# Side-chain changes in a minibinder against a Terasakiella thioester dehydrase family protein

The binder covered a surface of loops, helical segments and a short stretch of strand on its target, a thioester dehydrase family protein from Terasakiella. In this 90-residue minibinder, helix 1 lay mainly against the target's loops, helix 3 crossed its helical segments, and helix 4 reached the strand and an adjoining loop.

Target sequence: MWKESKQEPDILAERHQGTLIELDLCPQSDLFQFQGHFPEQPILPGVGQLDWAVRFATDRFSLTQTIAEISQLKFRDLMLPEVQITLKLDLQKEKNRVVFSYTSGEKTFSSGIIKLSDQ

Starting binder sequence: SESRQSTLLALQNFTIALGDRAKNPEEFIELMYKIYKRYGLPGFDPEQLERQYEYFYKVRQRLGGKPRKIFSEFDEAVEEFLEELEEEEE

Predicted starting complex, target first:
Amino acid sequence: MWKESKQEPDILAERHQGTLIELDLCPQSDLFQFQGHFPEQPILPGVGQLDWAVRFATDRFSLTQTIAEISQLKFRDLMLPEVQITLKLDLQKEKNRVVFSYTSGEKTFSSGIIKLSDQ
Amino acid sequence: SESRQSTLLALQNFTIALGDRAKNPEEFIELMYKIYKRYGLPGFDPEQLERQYEYFYKVRQRLGGKPRKIFSEFDEAVEEFLEELEEEEE
């Protein structure tokens, strides 16, 4: 059961190219994930970035598999409130995984690999 | 020598690792208190931290994995960080 606070970003645009999906997102300042993380400087927590990547990947690719592992999870820069970013999701069916990254232009905020369970 | 951004990035990395390591919200809050003290962070709020831990737990459950399995690549960093905190208290 979800809390009353909003937990999902605004989706400003979406692009599909084969098995690549890009979502232009805006993390609003009133999201639950910013509460207490951290006082005086809100930053989207890494677990929130992972949560969104997994939920959007599952929904947009209609994944029926469970997730076996999250690997190569890296946080390289800070995702701030009200700053537009692009979530890139790359479904690599032959490798049974989704590769994700959060970017803005040439900057990469974070990235990881969602390894799917065997069918 | 850490810059402010470098400190915040480290805090982000250790917070997710501590959330994965902590067995319950009380342990998470205790570990986070050490971080707040170490970095001189204002606004320590146990109730807010409990909600953060509950969110961590729900995300791990939604992913179908045990908490440690999903975030296992942070275990070594967490151990090193905890050792650093112990050395400073001495």

All structures and binding changes described here were computed, and none was measured in the laboratory. Each design was built on and compared with the baseline, the best design up to that point, and its changes were carried forward only if it became the new baseline. Residues belong to the binder unless labelled as the target's.

## Design 1: Q5→D, Q48→A, Q52→M, P67→V

Q5 had hydrogen-bonded to target D77, while Q48 rested against target Q35 and G36 and Q52 hydrogen-bonded to their backbone. P67 had no lasting contact. The result was a predicted loss. D5 and A48 only grazed the target, V67 stayed clear, and M52 lay against target H37. The lost hydrogen bonds were a likely cost, since methionine's side chain cannot replace an amide's polar contacts.

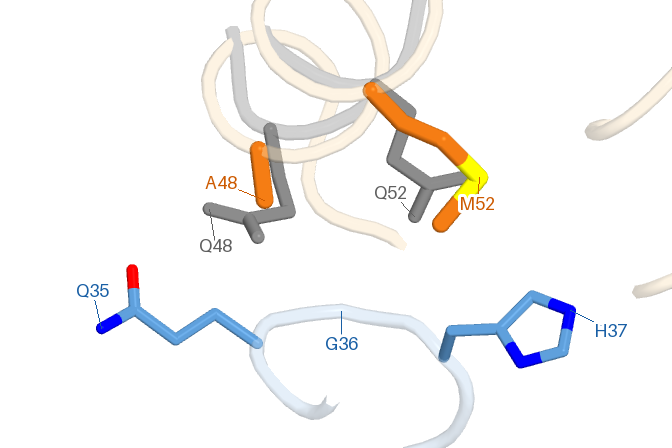
Q52→M and Q48→A beside target Q35, G36 and H37, with old side chains in gray, new ones in orange and target residues in blue. In every panel, a dashed line is a polar contact in that particular model; some don't hold up in repeat predictions, and the text doesn't count them.

## Design 2: R4→K, L9→I, Y55→N, L63→E

Y55 in helix 3 had contacted target F32, V47 and G48 and hydrogen-bonded to target Q33 and D51. L63 had covered target L50 and V54, L9 had lain along target R76 to L78, and R4 had hydrogen-bonded to target Q41. Predicted binding was greatly reduced. The binder shifted, and although I9 kept its neighbors, K4 and N55 made only glancing contact and E63 disengaged. Removing both the aromatic ring and the leucine probably left hydrophobic target surface uncovered.

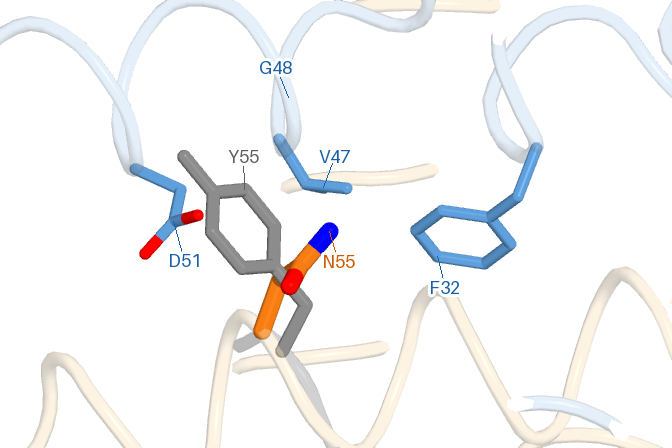
Y55→N with target F32, V47, G48 and D51, the old binder laid onto the new pose.

## Design 3: Q5→E, Q12→N, T15→S, V78→I

Q12 in helix 1 had hydrogen-bonded to target Q49 and touched target F75. Q5 had bonded to target D77, T15 had brushed target H37 and F38, and V78 had been out of contact. Computed binding went down. The shorter N12 only skimmed its surroundings, S15 remained marginal, and neither E5 nor I78 engaged the target. The loss of both glutamines' hydrogen bonds may have been responsible.

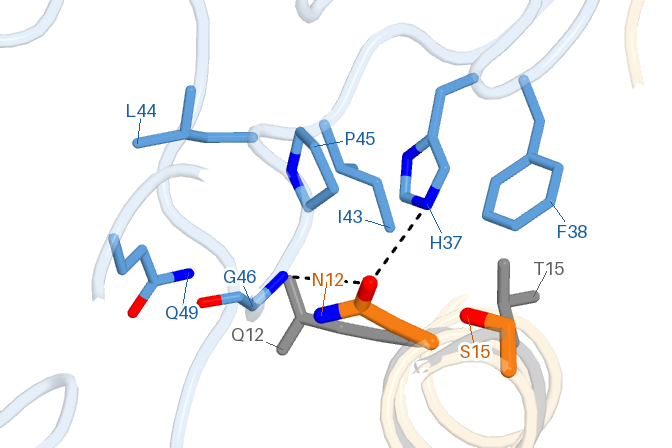
Q12→N and T15→S with target H37, F38, I43 to G46 and Q49.

## Design 4: L8→N, Q48→H, Y55→D, I70→T

L8 had rested against target Q41 and L78, Q48 against target Q35 and G36, and I70 against the target's own I70. Y55 had filled the site between target F32 and D51. The combination was computed to be highly unfavorable. The binder could not be placed reliably, so no new contacts could be assigned. Plausibly, too much hydrophobic surface was removed, and an aspartate at 55 may also have repelled target D51.

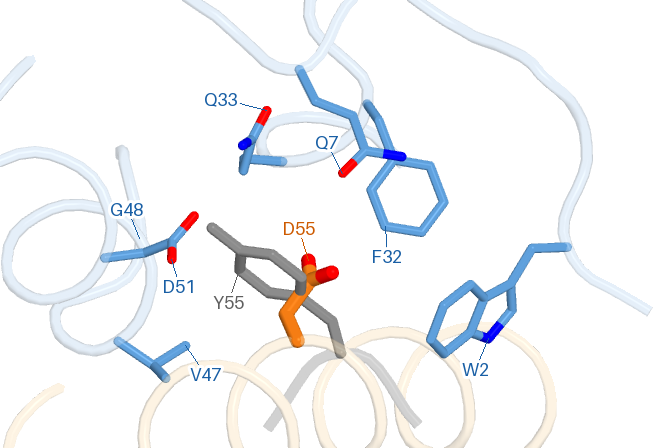
Y55→D with target W2, Q7, F32, Q33, V47, G48 and D51.

## Design 5: L8→E, Y55→S, K58→E, L63→Y

L8, Y55 and L63 had supplied nonpolar contact around target L78, F32 and L50, respectively, while K58 had grazed target M1. This design was expected to be a much weaker binder. S55 retained contact only with target V47, and Y63 met target I67 and I70 instead of L50 and V54. E8 touched target F38 and L78, and E58 was free. Serine presumably left most of the tyrosine's site empty.

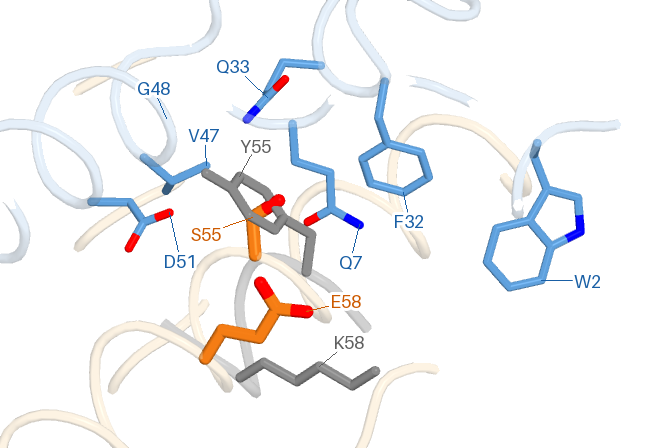
Y55→S and K58→E with target W2, Q7, F32, Q33, V47, G48 and D51.

## Design 6: R4→F, Q12→R, E54→I, E73→I

R4 and Q12 had hydrogen-bonded to target Q41 and Q49, respectively, and E73 to the backbone of target Q72 and L73. E54 had not engaged the target. Predicted binding was reduced. R12 formed backbone-directed hydrogen bonds to target G46 and F75, but F4 made little contact and neither isoleucine made any that lasted. Q5 also lost its bond to target D77. The new bonds apparently did not offset those given up.

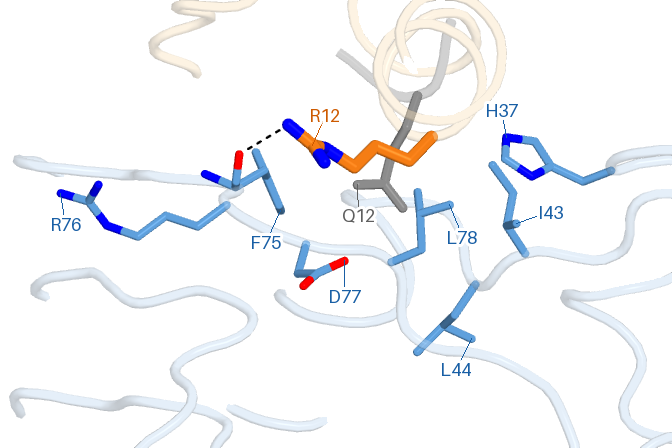
Q12→R with target H37, I43, L44 and F75 to L78.

## Design 7: Q5→R, L8→V, L11→M, R62→V

R62 in helix 3 had formed a salt bridge with target D51, despite lying near target R55. In helix 1, Q5 had bonded to target D77, L8 had touched target Q41 and L78, and L11 had met target F38. A large predicted loss followed. R5 gained a salt bridge with target D77, and V8 and M11 stayed well engaged, but V62 no longer reached the target. Losing the charge partner for target D51 was the likeliest cause, though it was not isolated.

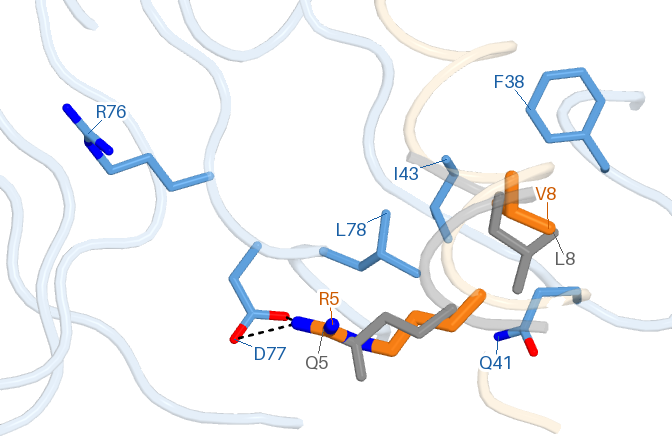
L8→V and Q5→R with target F38, Q41, I43 and R76 to L78.

## Design 8: Q5→N, Q12→D, N13→K, P67→V

Q5 and Q12 had hydrogen-bonded to target D77 and Q49, respectively. N13 had brushed target F75, and P67 had made no lasting contact. Predicted binding was improved, and this design became the baseline. D12 hydrogen-bonded to target H37 and the backbone of target G46, nestling against target I43 and P45. V67 reached target I67, N5 kept only the contact with target L78, and K13 remained peripheral. A short carboxylate may suit this site by accepting hydrogen bonds from both histidine and backbone, although the gain belonged to the set as a whole.

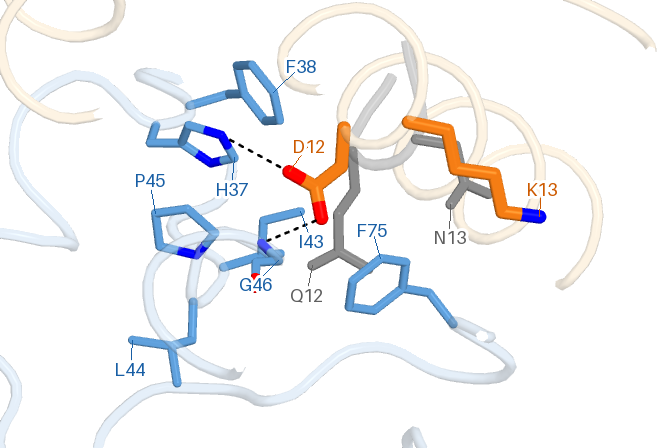
Q12→D and N13→K with target H37, F38, I43 to G46 and F75.

## Design 9: L9→K, D12→Y, K13→E, Q52→T

L9 had spanned target F75 to L78, and K13 had grazed target F75. D12 had bonded to target H37 and G46, and Q52 to the backbone of target G36. Computed binding fell sharply. Y12 made nonpolar contacts, including with target F75 and L78, but no hydrogen bonds. K9 kept only target L78, while E13 and T52 hardly engaged. The ring's bulk probably could not substitute for the lost polar contacts.

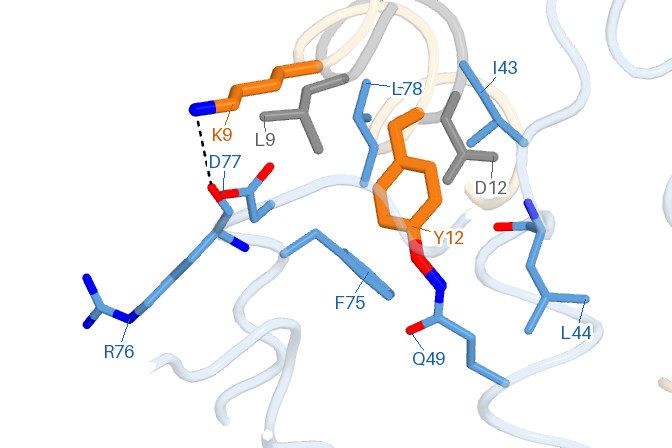
D12→Y and L9→K with target I43, L44, Q49 and F75 to L78.

## Design 10: L8→A, D12→L, K58→R, K69→Q

L8 had contacted target F38, Q41 and L78, next to D12 and its bonds to target H37 and G46. K58 had been free, and K69 had skimmed target I70. These changes were computed to be strongly unfavorable. A8 retained only target L78, and L12 lay against target P45, G46 and F75 without hydrogen bonding. R58 and Q69 added little. Leucine resembles aspartate in shape, so the result suggested that polarity mattered at 12, though the smaller residue at 8 may have contributed.

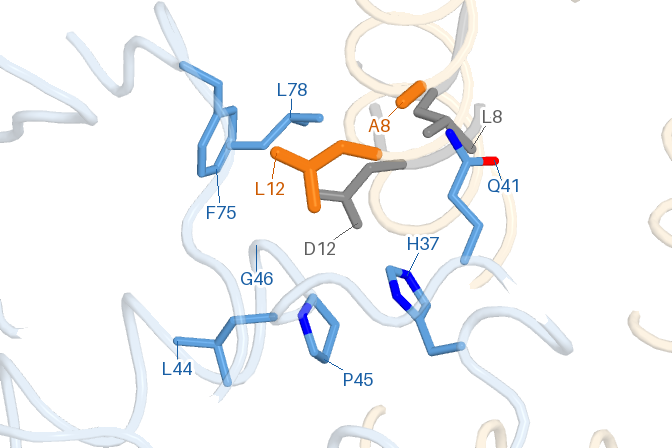
D12→L and L8→A with target H37, Q41, L44 to G46, F75 and L78.

## Design 11: L11→W, K13→V, P42→K, K66→H

L11 had rested against target F38. K13, P42 and K66 had only brushed the target, near its F75, E40 and I67, respectively. The design was expected to be a weaker binder. H66 lay along target I67 to I70 and hydrogen-bonded to the backbone of target I67. W11 kept target F38, V13 disengaged and K42 stayed marginal. Elsewhere, L8 and I16 lost target F38 and F75, respectively, but the contacts did not clearly explain the decline.

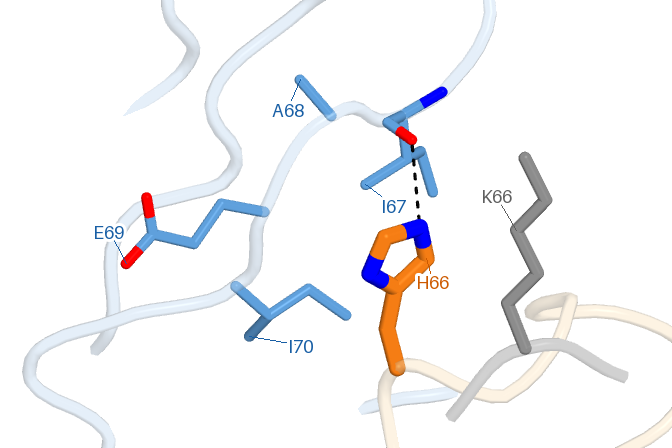
K66→H with target I67 to I70, the old binder laid onto the new pose.

## Design 12: L9→T, T15→V, P42→D, K66→L

L9 had covered target F75 to L78, and T15 had touched target F38. P42, in a loop, had grazed target E40, and K66 had grazed target T66 to A68. Computed binding went down. V15 met target H37 and F38 and L66 met target I67, but T9 scarcely reached target L78, and D42 sat close to target E40. Lost leucine contact and repulsion between the carboxylates were both plausible costs.

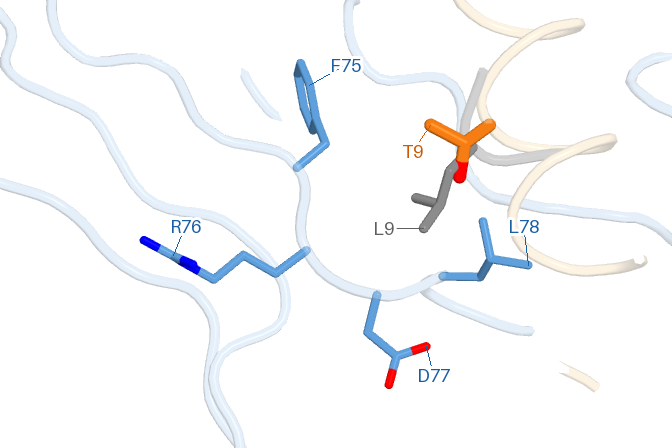
L9→T with target F75 to L78.

## Design 13: L9→V, D12→S, R62→M, F74→L

L9 had lain along target F75 to L78, D12 had bonded to target H37 and G46, and R62 had paired with target D51. F74 had no lasting contact in this baseline. The predicted loss was large. V9 reached only target L78, S12 made faint contacts, M62 touched target V54, and L74 stayed clear. The hydrogen bonds at 12 and the salt bridge at 62 disappeared together, and either could have mattered.

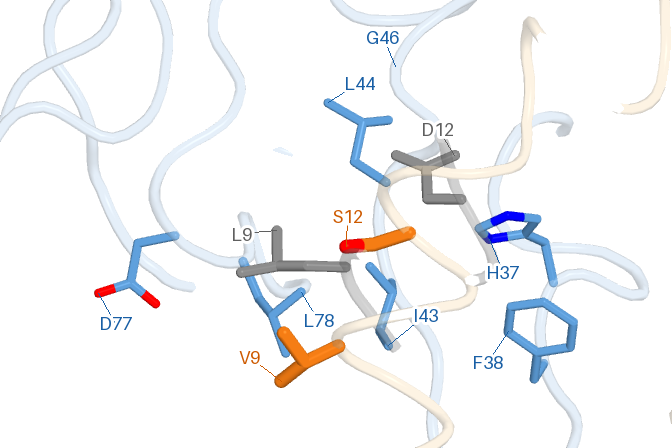
D12→S and L9→V with target H37, F38, I43, L44, G46, D77 and L78.

## Design 14: R4→K, N5→W, K58→L, V59→T

R4 had bonded to the backbone of target E40 and touched target Q41. N5 had met target L78, V59 had met target D51, and K58 had been free. Predicted binding was essentially unchanged, so the baseline stayed. W5 hydrogen-bonded to target D77 and contacted target L78 and L80, L58 reached target W2 and K3, and T59 touched target V47 and D51. K4 lost the backbone bond. Gains at the rim may have balanced such losses, or simply mattered little.

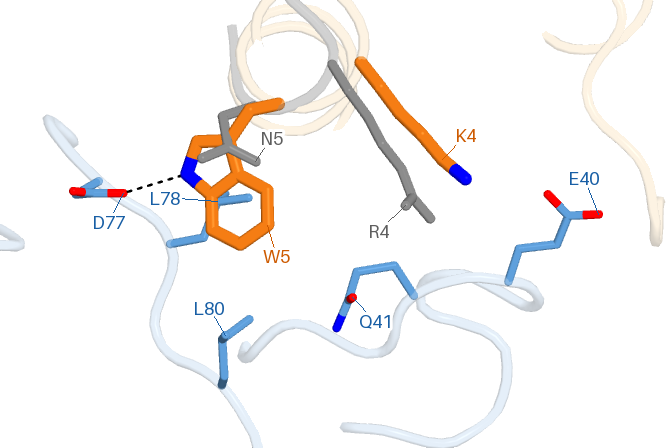
N5→W and R4→K with target E40, Q41, D77, L78 and L80.

## Design 15: R4→F, L18→A, K66→A, I70→V

R4 had engaged target E40 and Q41, and L18 had been out of contact. In helix 4, K66 had skimmed target T66 to A68, and I70 had touched target L50. These changes gave a predicted gain and formed the new baseline. A66 lay against target I67 and E69 and made a backbone-to-backbone hydrogen bond with target I70. V70 met target I70 and L73, F4 rested on target Q41, and A18 stayed clear. The smaller side chains may have let helix 4 settle against the strand, although no change was tested alone.

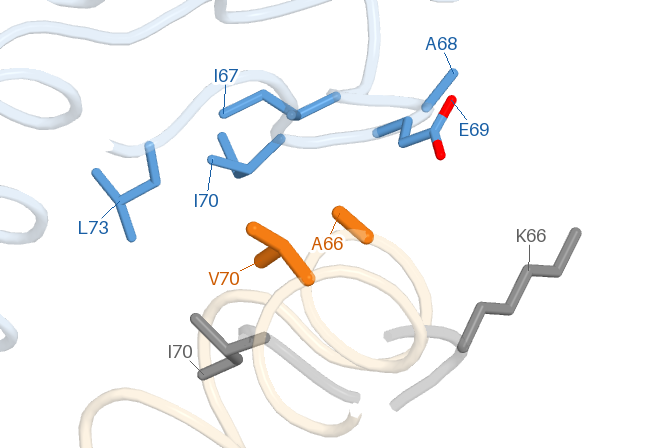
K66→A and I70→V with target I67 to I70 and L73, the old binder laid onto the new pose.

## Design 16: L9→S, Q52→E, F56→M, F74→W

L9 had spanned target F75 to L78, and Q52 had bonded to the backbone of target G36. F56 had touched target V47, and F74 had now been in contact with target L73 and F75. Predicted binding was reduced. S9 nearly lost contact, and E52 bonded to target H37 instead of G36. M56 kept target V47, while W74 kept only target F75. Thinner hydrophobic coverage of the target's L73 to L78 loop was a likely cause.

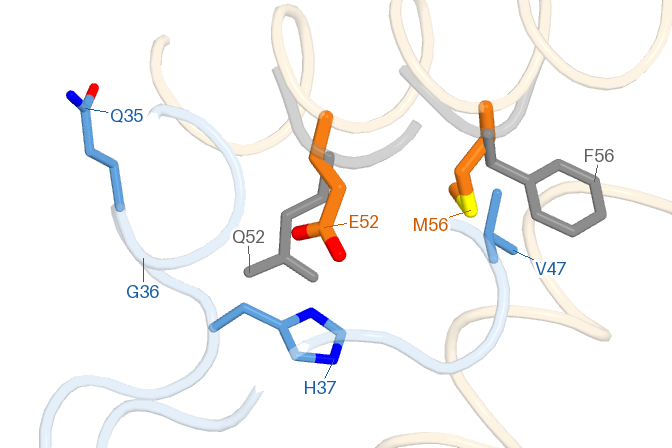
Q52→E and F56→M with target Q35, G36, H37 and V47.

## Design 17: Y36→A, Q52→R, Y55→F, V70→L

Y36 in helix 2 had brushed target G36, F38 and P39. Q52 had bonded to target G36, Y55 to target Q33 and D51, and V70 had touched target I70 and L73. The set was computed to be unfavorable. F55 preserved the ring contacts but lost the hydrogen bonds, R52 bonded to the backbone of target Q33 and Q35, and A36 disengaged. L70 met target L50 instead, and A66 lost contact with target I67 and E69. The missing hydroxyl and a looser fit of helix 4 may both have contributed.

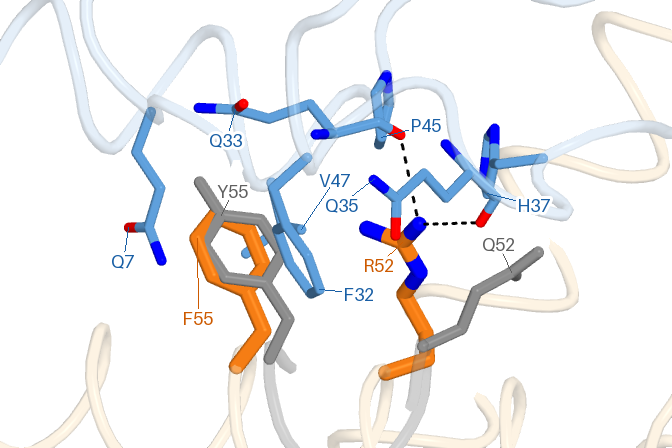
Y55→F and Q52→R with target Q7, F32, Q33, Q35, H37, P45 and V47.

## The final design

Design 15 was the best overall, with a confidently modelled interface and predicted binding far above that of the start. It combined Q5→N, Q12→D, N13→K and P67→V with R4→F, L18→A, K66→A and I70→V.

Final binder sequence: SESFNSTLLALDKFTIAAGDRAKNPEEFIELMYKIYKRYGLPGFDPEQLERQYEYFYKVRQRLGGAVRKVFSEFDEAVEEFLEELEEEEE

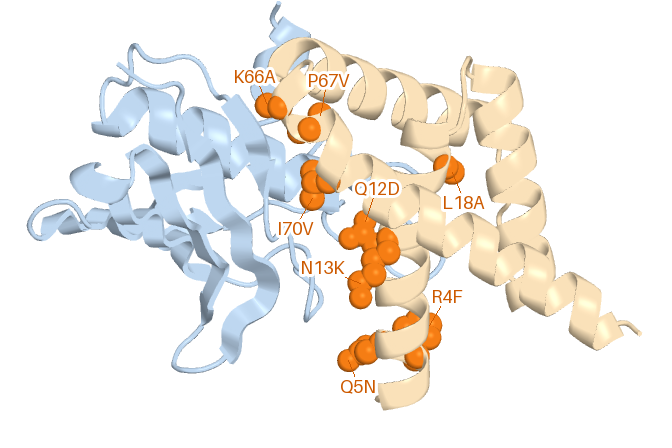
The final complex, with the target in pale blue, the binder in pale orange and side chains that differ from the start as orange spheres.

## What the predictions favored on this target

Because changes came in groups, the preferences at single positions remain inferences. In helix 1, the predictions favored aspartate at 12, hydrogen-bonding to target H37 and G46, with leucines at 8 and 9 covering target L78 and its surroundings. In helix 3, they favored tyrosine at 55 against target F32, Q33 and V47, glutamine at 52 for the backbone of target G36, arginine at 62 for target D51, and leucine at 63 over target L50 and V54. In helix 4, they favored small nonpolar residues at 66 and 70 along the target strand.

The substitutions to avoid were small polar residues at 55, uncharged residues at 62, and replacements of L8 or D12, all of which accompanied large predicted losses. Every design that changed L9 or Q52 was also predicted to be weaker. Added contacts at the rim, such as those of tryptophan at 5, did not assure a predicted gain.